# Antibody variants against a Paenibacillaceae antibiotic biosynthesis monooxygenase

The target was an antibiotic biosynthesis monooxygenase from Paenibacillaceae.

Target sequence: MIVHMTTFYVKPGTANDFESSFREASAILSERPGYLKHELHKCVEVEDKYIMIVQWNSFKDHMPGFTASESYLEWSILLQPFFERPPVSEHYVGIRVK

Starting antibody Fv, numbered sequentially along each chain: VH: QVQLQESGPGLVKPSETLSLTCTVSGFSVSDYPLHWVRQAPGKGLEWLGVILGSGMTNYNTPFTSRLTISVDTSKNQFSLKLSSVTAADTAVYYCARYNRREGYHWGQGTLVTVSS VL: EIVLTQSPDFQSVTPKEKVTITCRASQSVGKYLHWYQQKPDQSPKLLIKHATELMSGIPSRFSGSGSGTDFTLTINSLEAEDAATYYCQQYYLFPLTFGQGTKLEIK

All structures and binding effects here are computed estimates that only experiments could confirm.

## The light chain at target Arg32 and the heavy chain at target Leu73

Round 1 made light Y92N in CDR-L3, which was predicted to be advantageous over the start. Light Tyr92 had rested against target Arg32 and Pro33, with a backbone hydrogen bond to the arginine. Asparagine gave up the packing, kept the backbone bond and also hydrogen-bonded to Arg32 through its side chain. A polar amide may suit this charged neighbour better than a bulky ring. This variant became the running best.

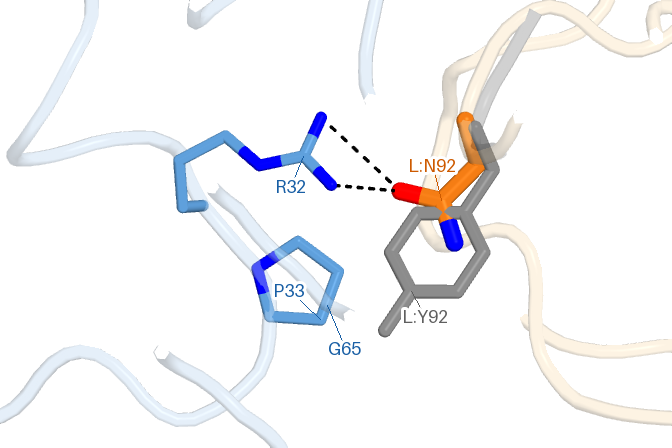
Light Y92N, with the old side chain in gray, the new one in orange, and target Arg32, Pro33 and Gly65 in blue. Only one of the repeated predictions is pictured each time, with dashes for its possible hydrogen bonds; only those that persist from model to model count as bonds in the text.

In round 2, heavy P33Y + M56I was expected to reduce affinity sharply. Heavy Pro33 in CDR-H1 had sat against target Glu70, Leu73 and Ile77, while heavy Met56 in CDR-H2 only grazed Leu73. The variant could not be placed reliably on the target, so its contacts were unknown. Tyrosine may have been too large for the proline's space, but neither edit was tested alone. Both were dropped.

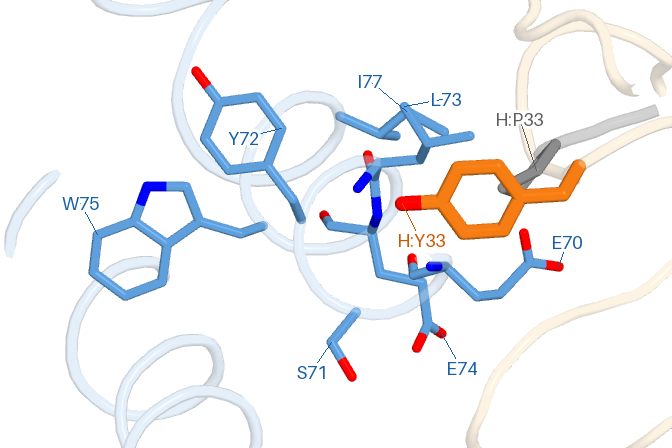
Heavy P33Y laid onto the earlier design's pose, near target Glu70, Leu73 and Ile77.

Round 3 combined light Y32D + N92M, and the pair was predicted to be severely damaging. In CDR-L1, light Asp32 replaced the tyrosine's packing against target Glu31, Arg32 and Pro33 with a salt bridge to Arg32. Light Met92 touched target Pro33 but lacked the asparagine's hydrogen bonds. Light His50 also lost target Glu31, and heavy Pro33 came off target Glu70. The salt bridge apparently could not repay these losses, and the running best stood.

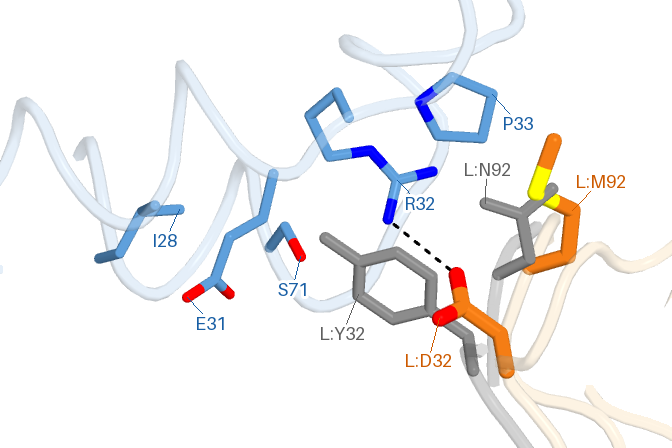
Light Y32D + N92M beside target Glu31, Arg32 and Pro33.

Heavy P33N + L52I, in round 4, was expected to enhance affinity. Where proline had offered only packing, heavy Asn33 hydrogen-bonded to the backbone and side chain of target Glu70 while still touching Leu73. Heavy Ile52 in CDR-H2 covered target Leu73 and Ile77, as leucine had. Nearby, heavy Ser54 gained a hydrogen bond to target Gln80, and heavy Met56 reached target Tyr72 and Ser76.

In exchange, heavy Arg100 and Tyr104 stopped packing against target Glu74 and Glu70, respectively, and light His50 lost its hydrogen bond to target Glu31. The new polar contacts and broader CDR-H2 fit plausibly outweighed this, though neither edit could be credited alone. Both joined light Y92N in the running best.

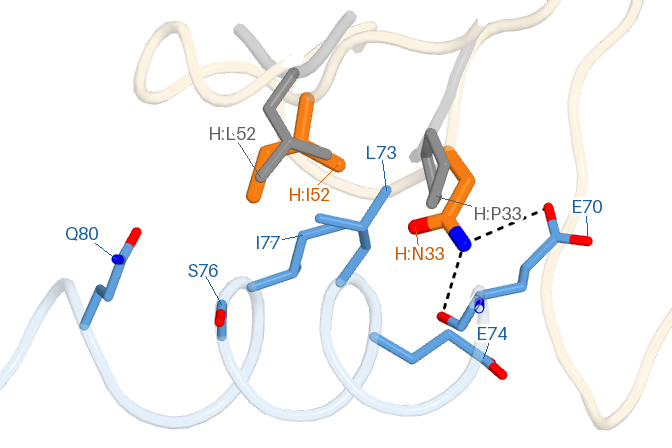
Heavy P33N + L52I with target Glu70, Leu73, Ser76, Ile77 and Gln80.

## The pocket around target Glu70

Round 5 tried heavy H35T + V50L, a combination predicted to be highly damaging. Heavy His35 in CDR-H1 had hydrogen-bonded to target Glu70, whereas threonine made no lasting contact. Heavy Leu50 in CDR-H2 met target Leu73, as valine had. Although some contacts formed elsewhere, heavy Asn33 lost its bond to the target Glu70 backbone, and heavy Met56 left target Tyr72 and Ser76. The larger leucine, the branched threonine or both may have shifted the fit against the helix. Neither was kept.

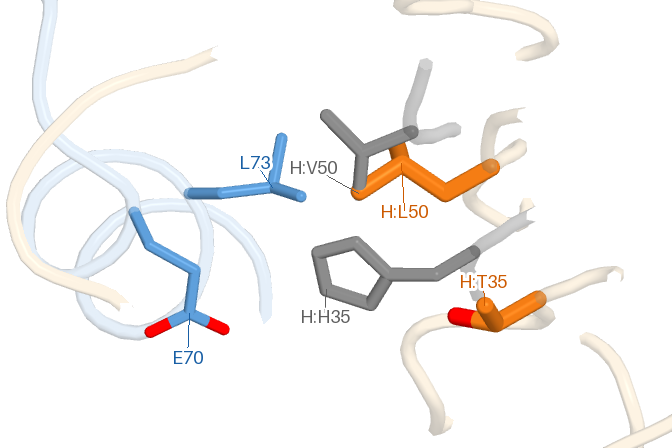
Heavy H35T + V50L next to target Glu70 and Leu73.

The edit in round 6 was light Y91R in CDR-L3, and it was predicted to be tolerated, with no clear gain. The tyrosine had only brushed target Glu70. Arginine lay against that residue and formed salt bridges with it and target Glu74. Charged groups must shed water to pair at an interface, and that cost may have cancelled the attraction. The running best kept light Tyr91.

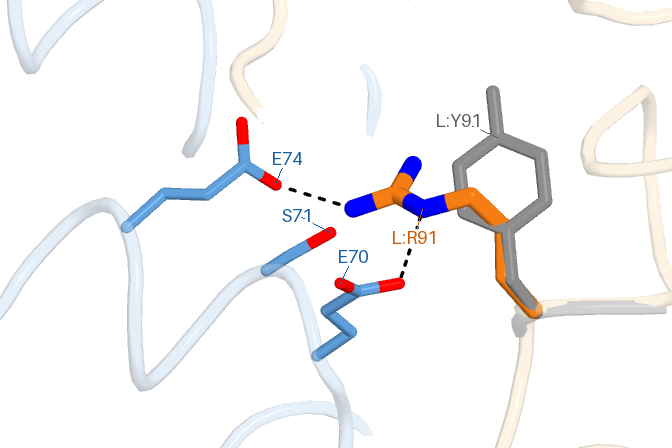
Light Y91R with target Glu70, Ser71 and Glu74.

For round 7, heavy N33R + Y104D was expected to reduce affinity greatly. Heavy Arg33 traded the asparagine's hydrogen bonds for salt bridges to target Glu70 and Glu74, and stretched along Leu73 and Ile77. In CDR-H3, heavy Asp104 lost the tyrosine's hydrogen bond to target Glu70. Heavy Tyr98 also came off that glutamate, and light Asn92 lost its backbone bond to target Arg32. Crowding by arginine, or an aspartate near an acidic patch, could each have contributed. The pair was discarded.

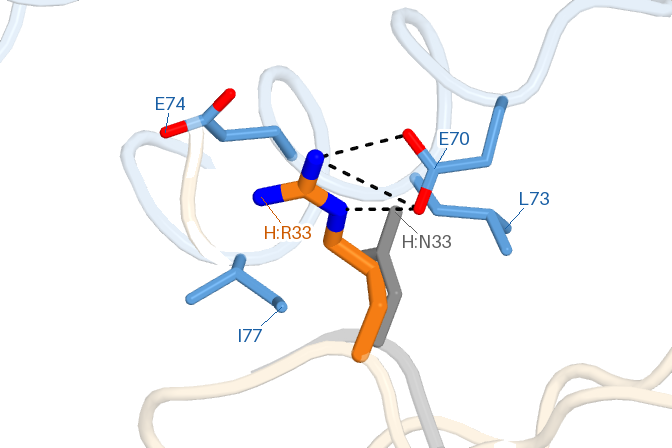
Heavy N33R against target Glu70, Leu73, Glu74 and Ile77.

Round 8 made heavy Y104N alone, and predicted affinity was essentially unchanged. The tyrosine's hydrogen bond to target Glu70 disappeared, and asparagine found no stable partner on the target. That suggested the bond contributed little, perhaps because heavy Asn33 and His35 already served the glutamate. The edit was not carried forward.

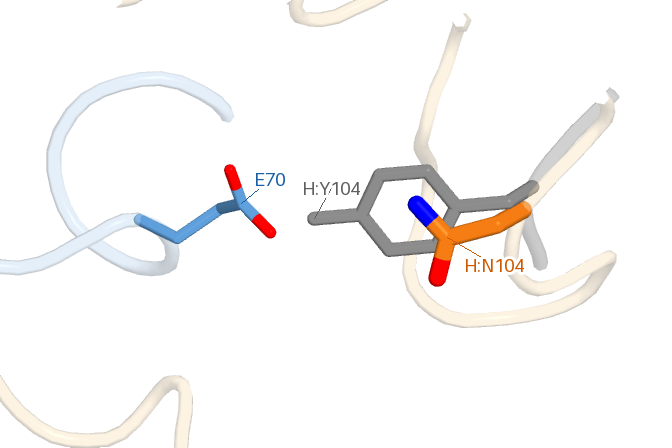
Heavy Y104N near target Glu70.

Light L96Y in CDR-L3, tried in round 9, was predicted to be damaging. Leucine had hardly reached target Glu70, while tyrosine pressed against it and hydrogen-bonded to its backbone and side chain. These added contacts did not explain the decline, although fitting a large ring here may have carried a cost. Light Leu96 stayed.

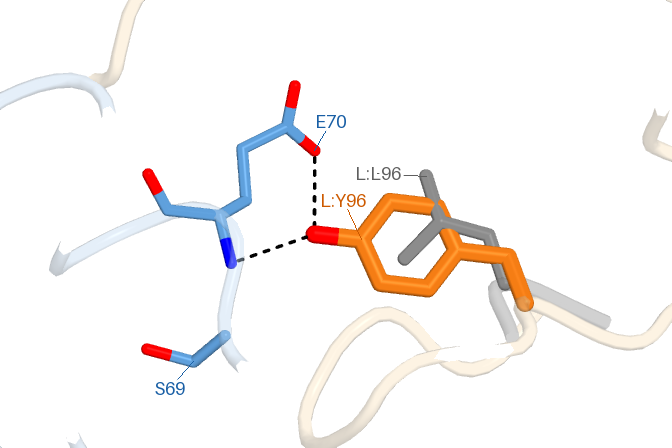
Light L96Y beside target Ser69 and Glu70.

In round 10, heavy H35S was predicted to be tolerated, leaving the design about level with the running best. Serine made only glancing contact with target Glu70, in place of the histidine's hydrogen bond. That bond therefore seemed dispensable, and its loss alone was unlikely to explain round 5. Heavy His35 was retained.

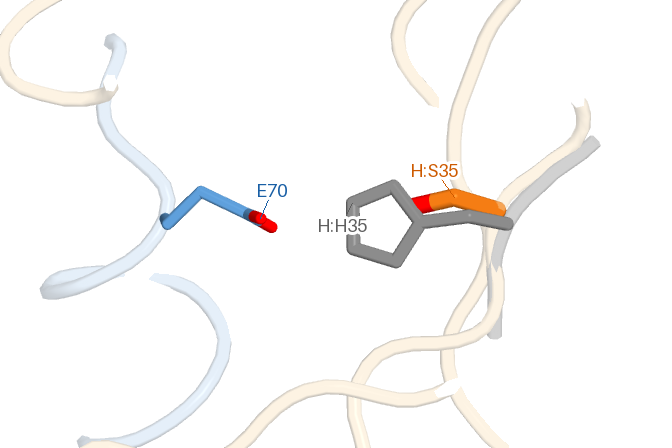
Heavy H35S with target Glu70.

Round 11 paired heavy Y98V + light L93I, with little expected effect on affinity. Heavy Tyr98 in CDR-H3 had lain against target Glu70 and Glu74, whereas valine scarcely touched Glu70. In CDR-L3, light Ile93 contacted target Ala68 instead of the leucine's partner, Gly65. Either both edits mattered little or their effects offset each other. The running best did not change.

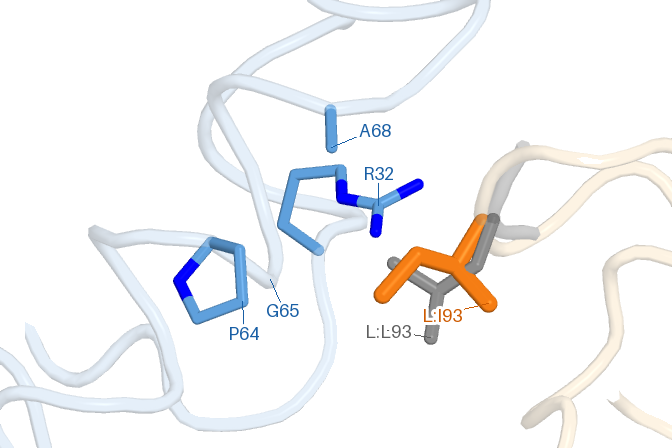
Light L93I near target Pro64, Gly65 and Ala68.

Heavy Y104F followed in round 12 and was predicted to be neutral. Removing the hydroxyl removed the hydrogen bond to target Glu70 and left the ring at the edge of contact. Together with round 8, this implied that the position needed neither that bond nor an aromatic ring. Tyrosine remained in the running best.

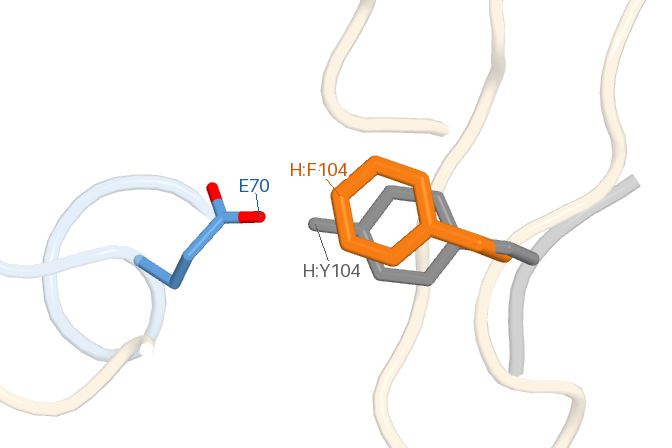
Heavy Y104F alongside target Glu70.

With heavy H35R in round 13, affinity was expected to fall steeply. Arginine turned the histidine's hydrogen bond to target Glu70 into a salt bridge, but its neighbours rearranged. Heavy Asn33 lost the target Glu70 backbone and picked up Glu74, heavy Tyr104 lost its bond to target Glu70, and heavy Met56 left target Ser76. Since serine had been tolerated here, the likely problem was a long charged side chain disturbing the pocket. The edit was rejected.

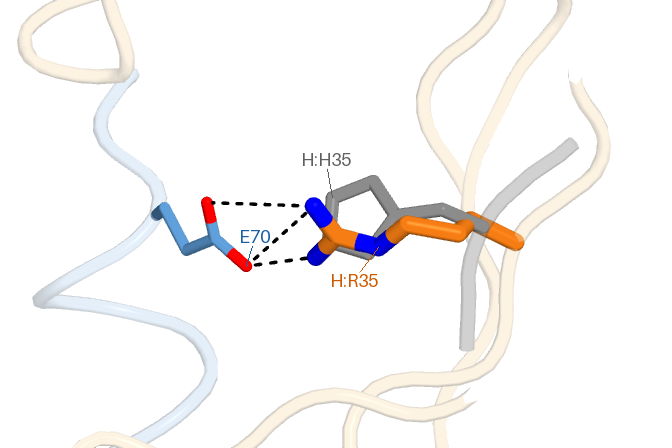
Heavy H35R next to target Glu70.

## CDR-H3 and the light-chain loops

Round 14 introduced heavy R101G + light Y32F, and the pair was predicted to be tolerated without benefit. Glycine in CDR-H3 removed the salt bridge from heavy Arg101 to target Glu24 and made no persistent contact. Light Phe32 kept the tyrosine's packing against target Arg32 and extended it to Glu31. The salt bridge may have been worth little, or added packing may have compensated. Neither edit was adopted.

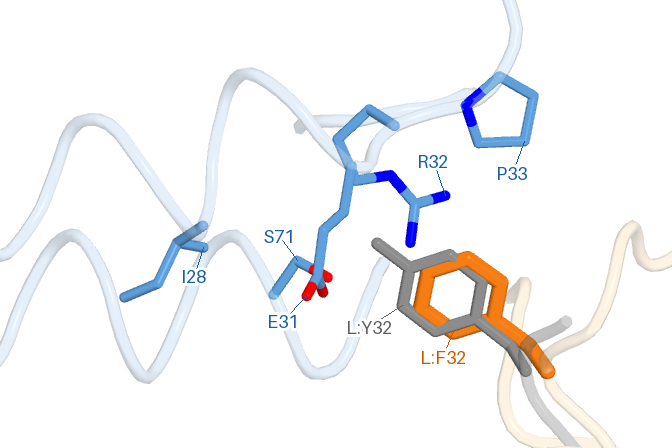
Light Y32F with target Glu31, Arg32 and Pro33.

Light N92Q, in round 15, was expected to leave affinity about the same. Glutamine kept the backbone hydrogen bond to target Arg32, lost the side-chain bond and leaned on target Pro33. The predicted gain in round 1 thus probably did not require that side-chain bond, since either amide served. Light Asn92 stayed.

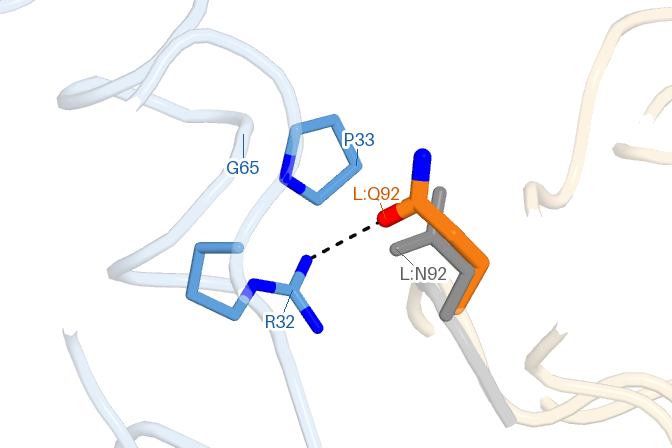
Light N92Q beside target Arg32, Pro33 and Gly65.

Round 16 tested heavy Y98F + light L93F, which was predicted to be neutral. Heavy Phe98 covered target Glu70 and Glu74 as tyrosine had, suggesting little role for the hydroxyl. Light Phe93 spread from target Gly65 onto Pro64 and Ala68, but the wider contact brought no evident advantage in this pairing. The running best was retained.

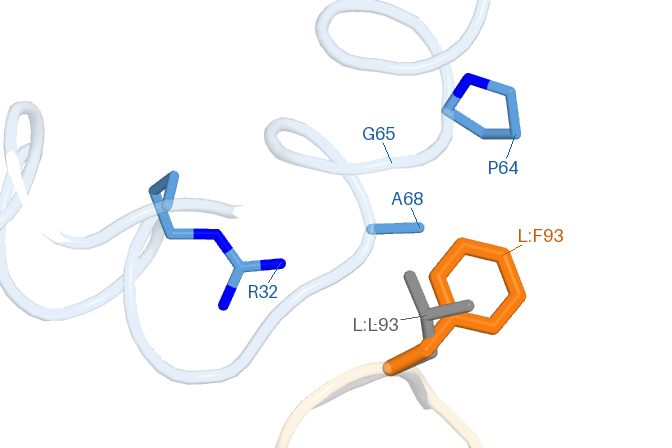
Light L93F against target Pro64, Gly65 and Ala68.

## The whole interface

The best design overall came from round 4 and carried light Y92N + heavy P33N + heavy L52I. Together these edits were predicted to be strongly advantageous over the start, and the interface was modelled with confidence.

Final sequence: VH: QVQLQESGPGLVKPSETLSLTCTVSGFSVSDYNLHWVRQAPGKGLEWLGVIIGSGMTNYNTPFTSRLTISVDTSKNQFSLKLSSVTAADTAVYYCARYNRREGYHWGQGTLVTVSS VL: EIVLTQSPDFQSVTPKEKVTITCRASQSVGKYLHWYQQKPDQSPKLLIKHATELMSGIPSRFSGSGSGTDFTLTINSLEAEDAATYYCQQYNLFPLTFGQGTKLEIK

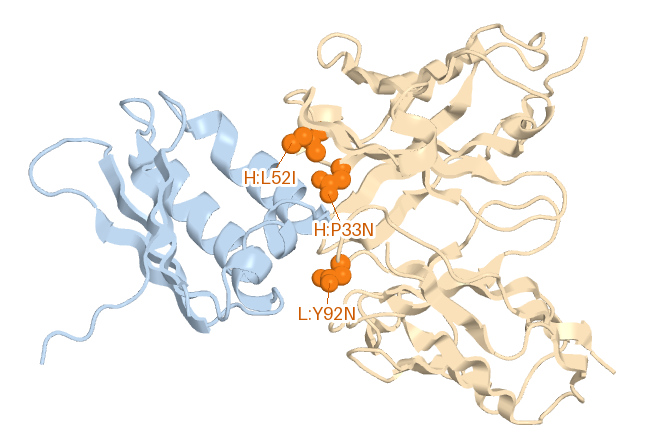
The final complex, with the target in pale blue, the binder in pale orange and side chains that differ from the start as orange spheres.

The predictions favored a binder centred on the target helix running through Glu70, Leu73 and Ile77. The preferred combination placed a compact hydrogen-bonding asparagine at heavy 33 against Glu70, with hydrophobic heavy Val50, Ile52 and Met56 around Leu73. At target Arg32, the predictions favored an amide at light 92, and the better designs kept an aromatic ring at light 32. Light Phe94 against target Ala68 to Glu70 and Leu73, and heavy Arg100 against target Glu31 and Glu74, also formed part of the modelled interface, though neither was varied.

There was latitude for serine at heavy 35, asparagine or phenylalanine at heavy 104, and arginine at light 91. Heavy 98, heavy 101 and light 93 accepted substitutions within paired edits.

The predictions argued against arginine at heavy 35 and tyrosine at light 96. They also disfavored the pairs that put a large residue at heavy 33, as well as heavy H35T + V50L and light Y32D + N92M. Around target Glu70, they favored compact, neutral partners, and no variant that added a salt bridge there was expected to enhance affinity.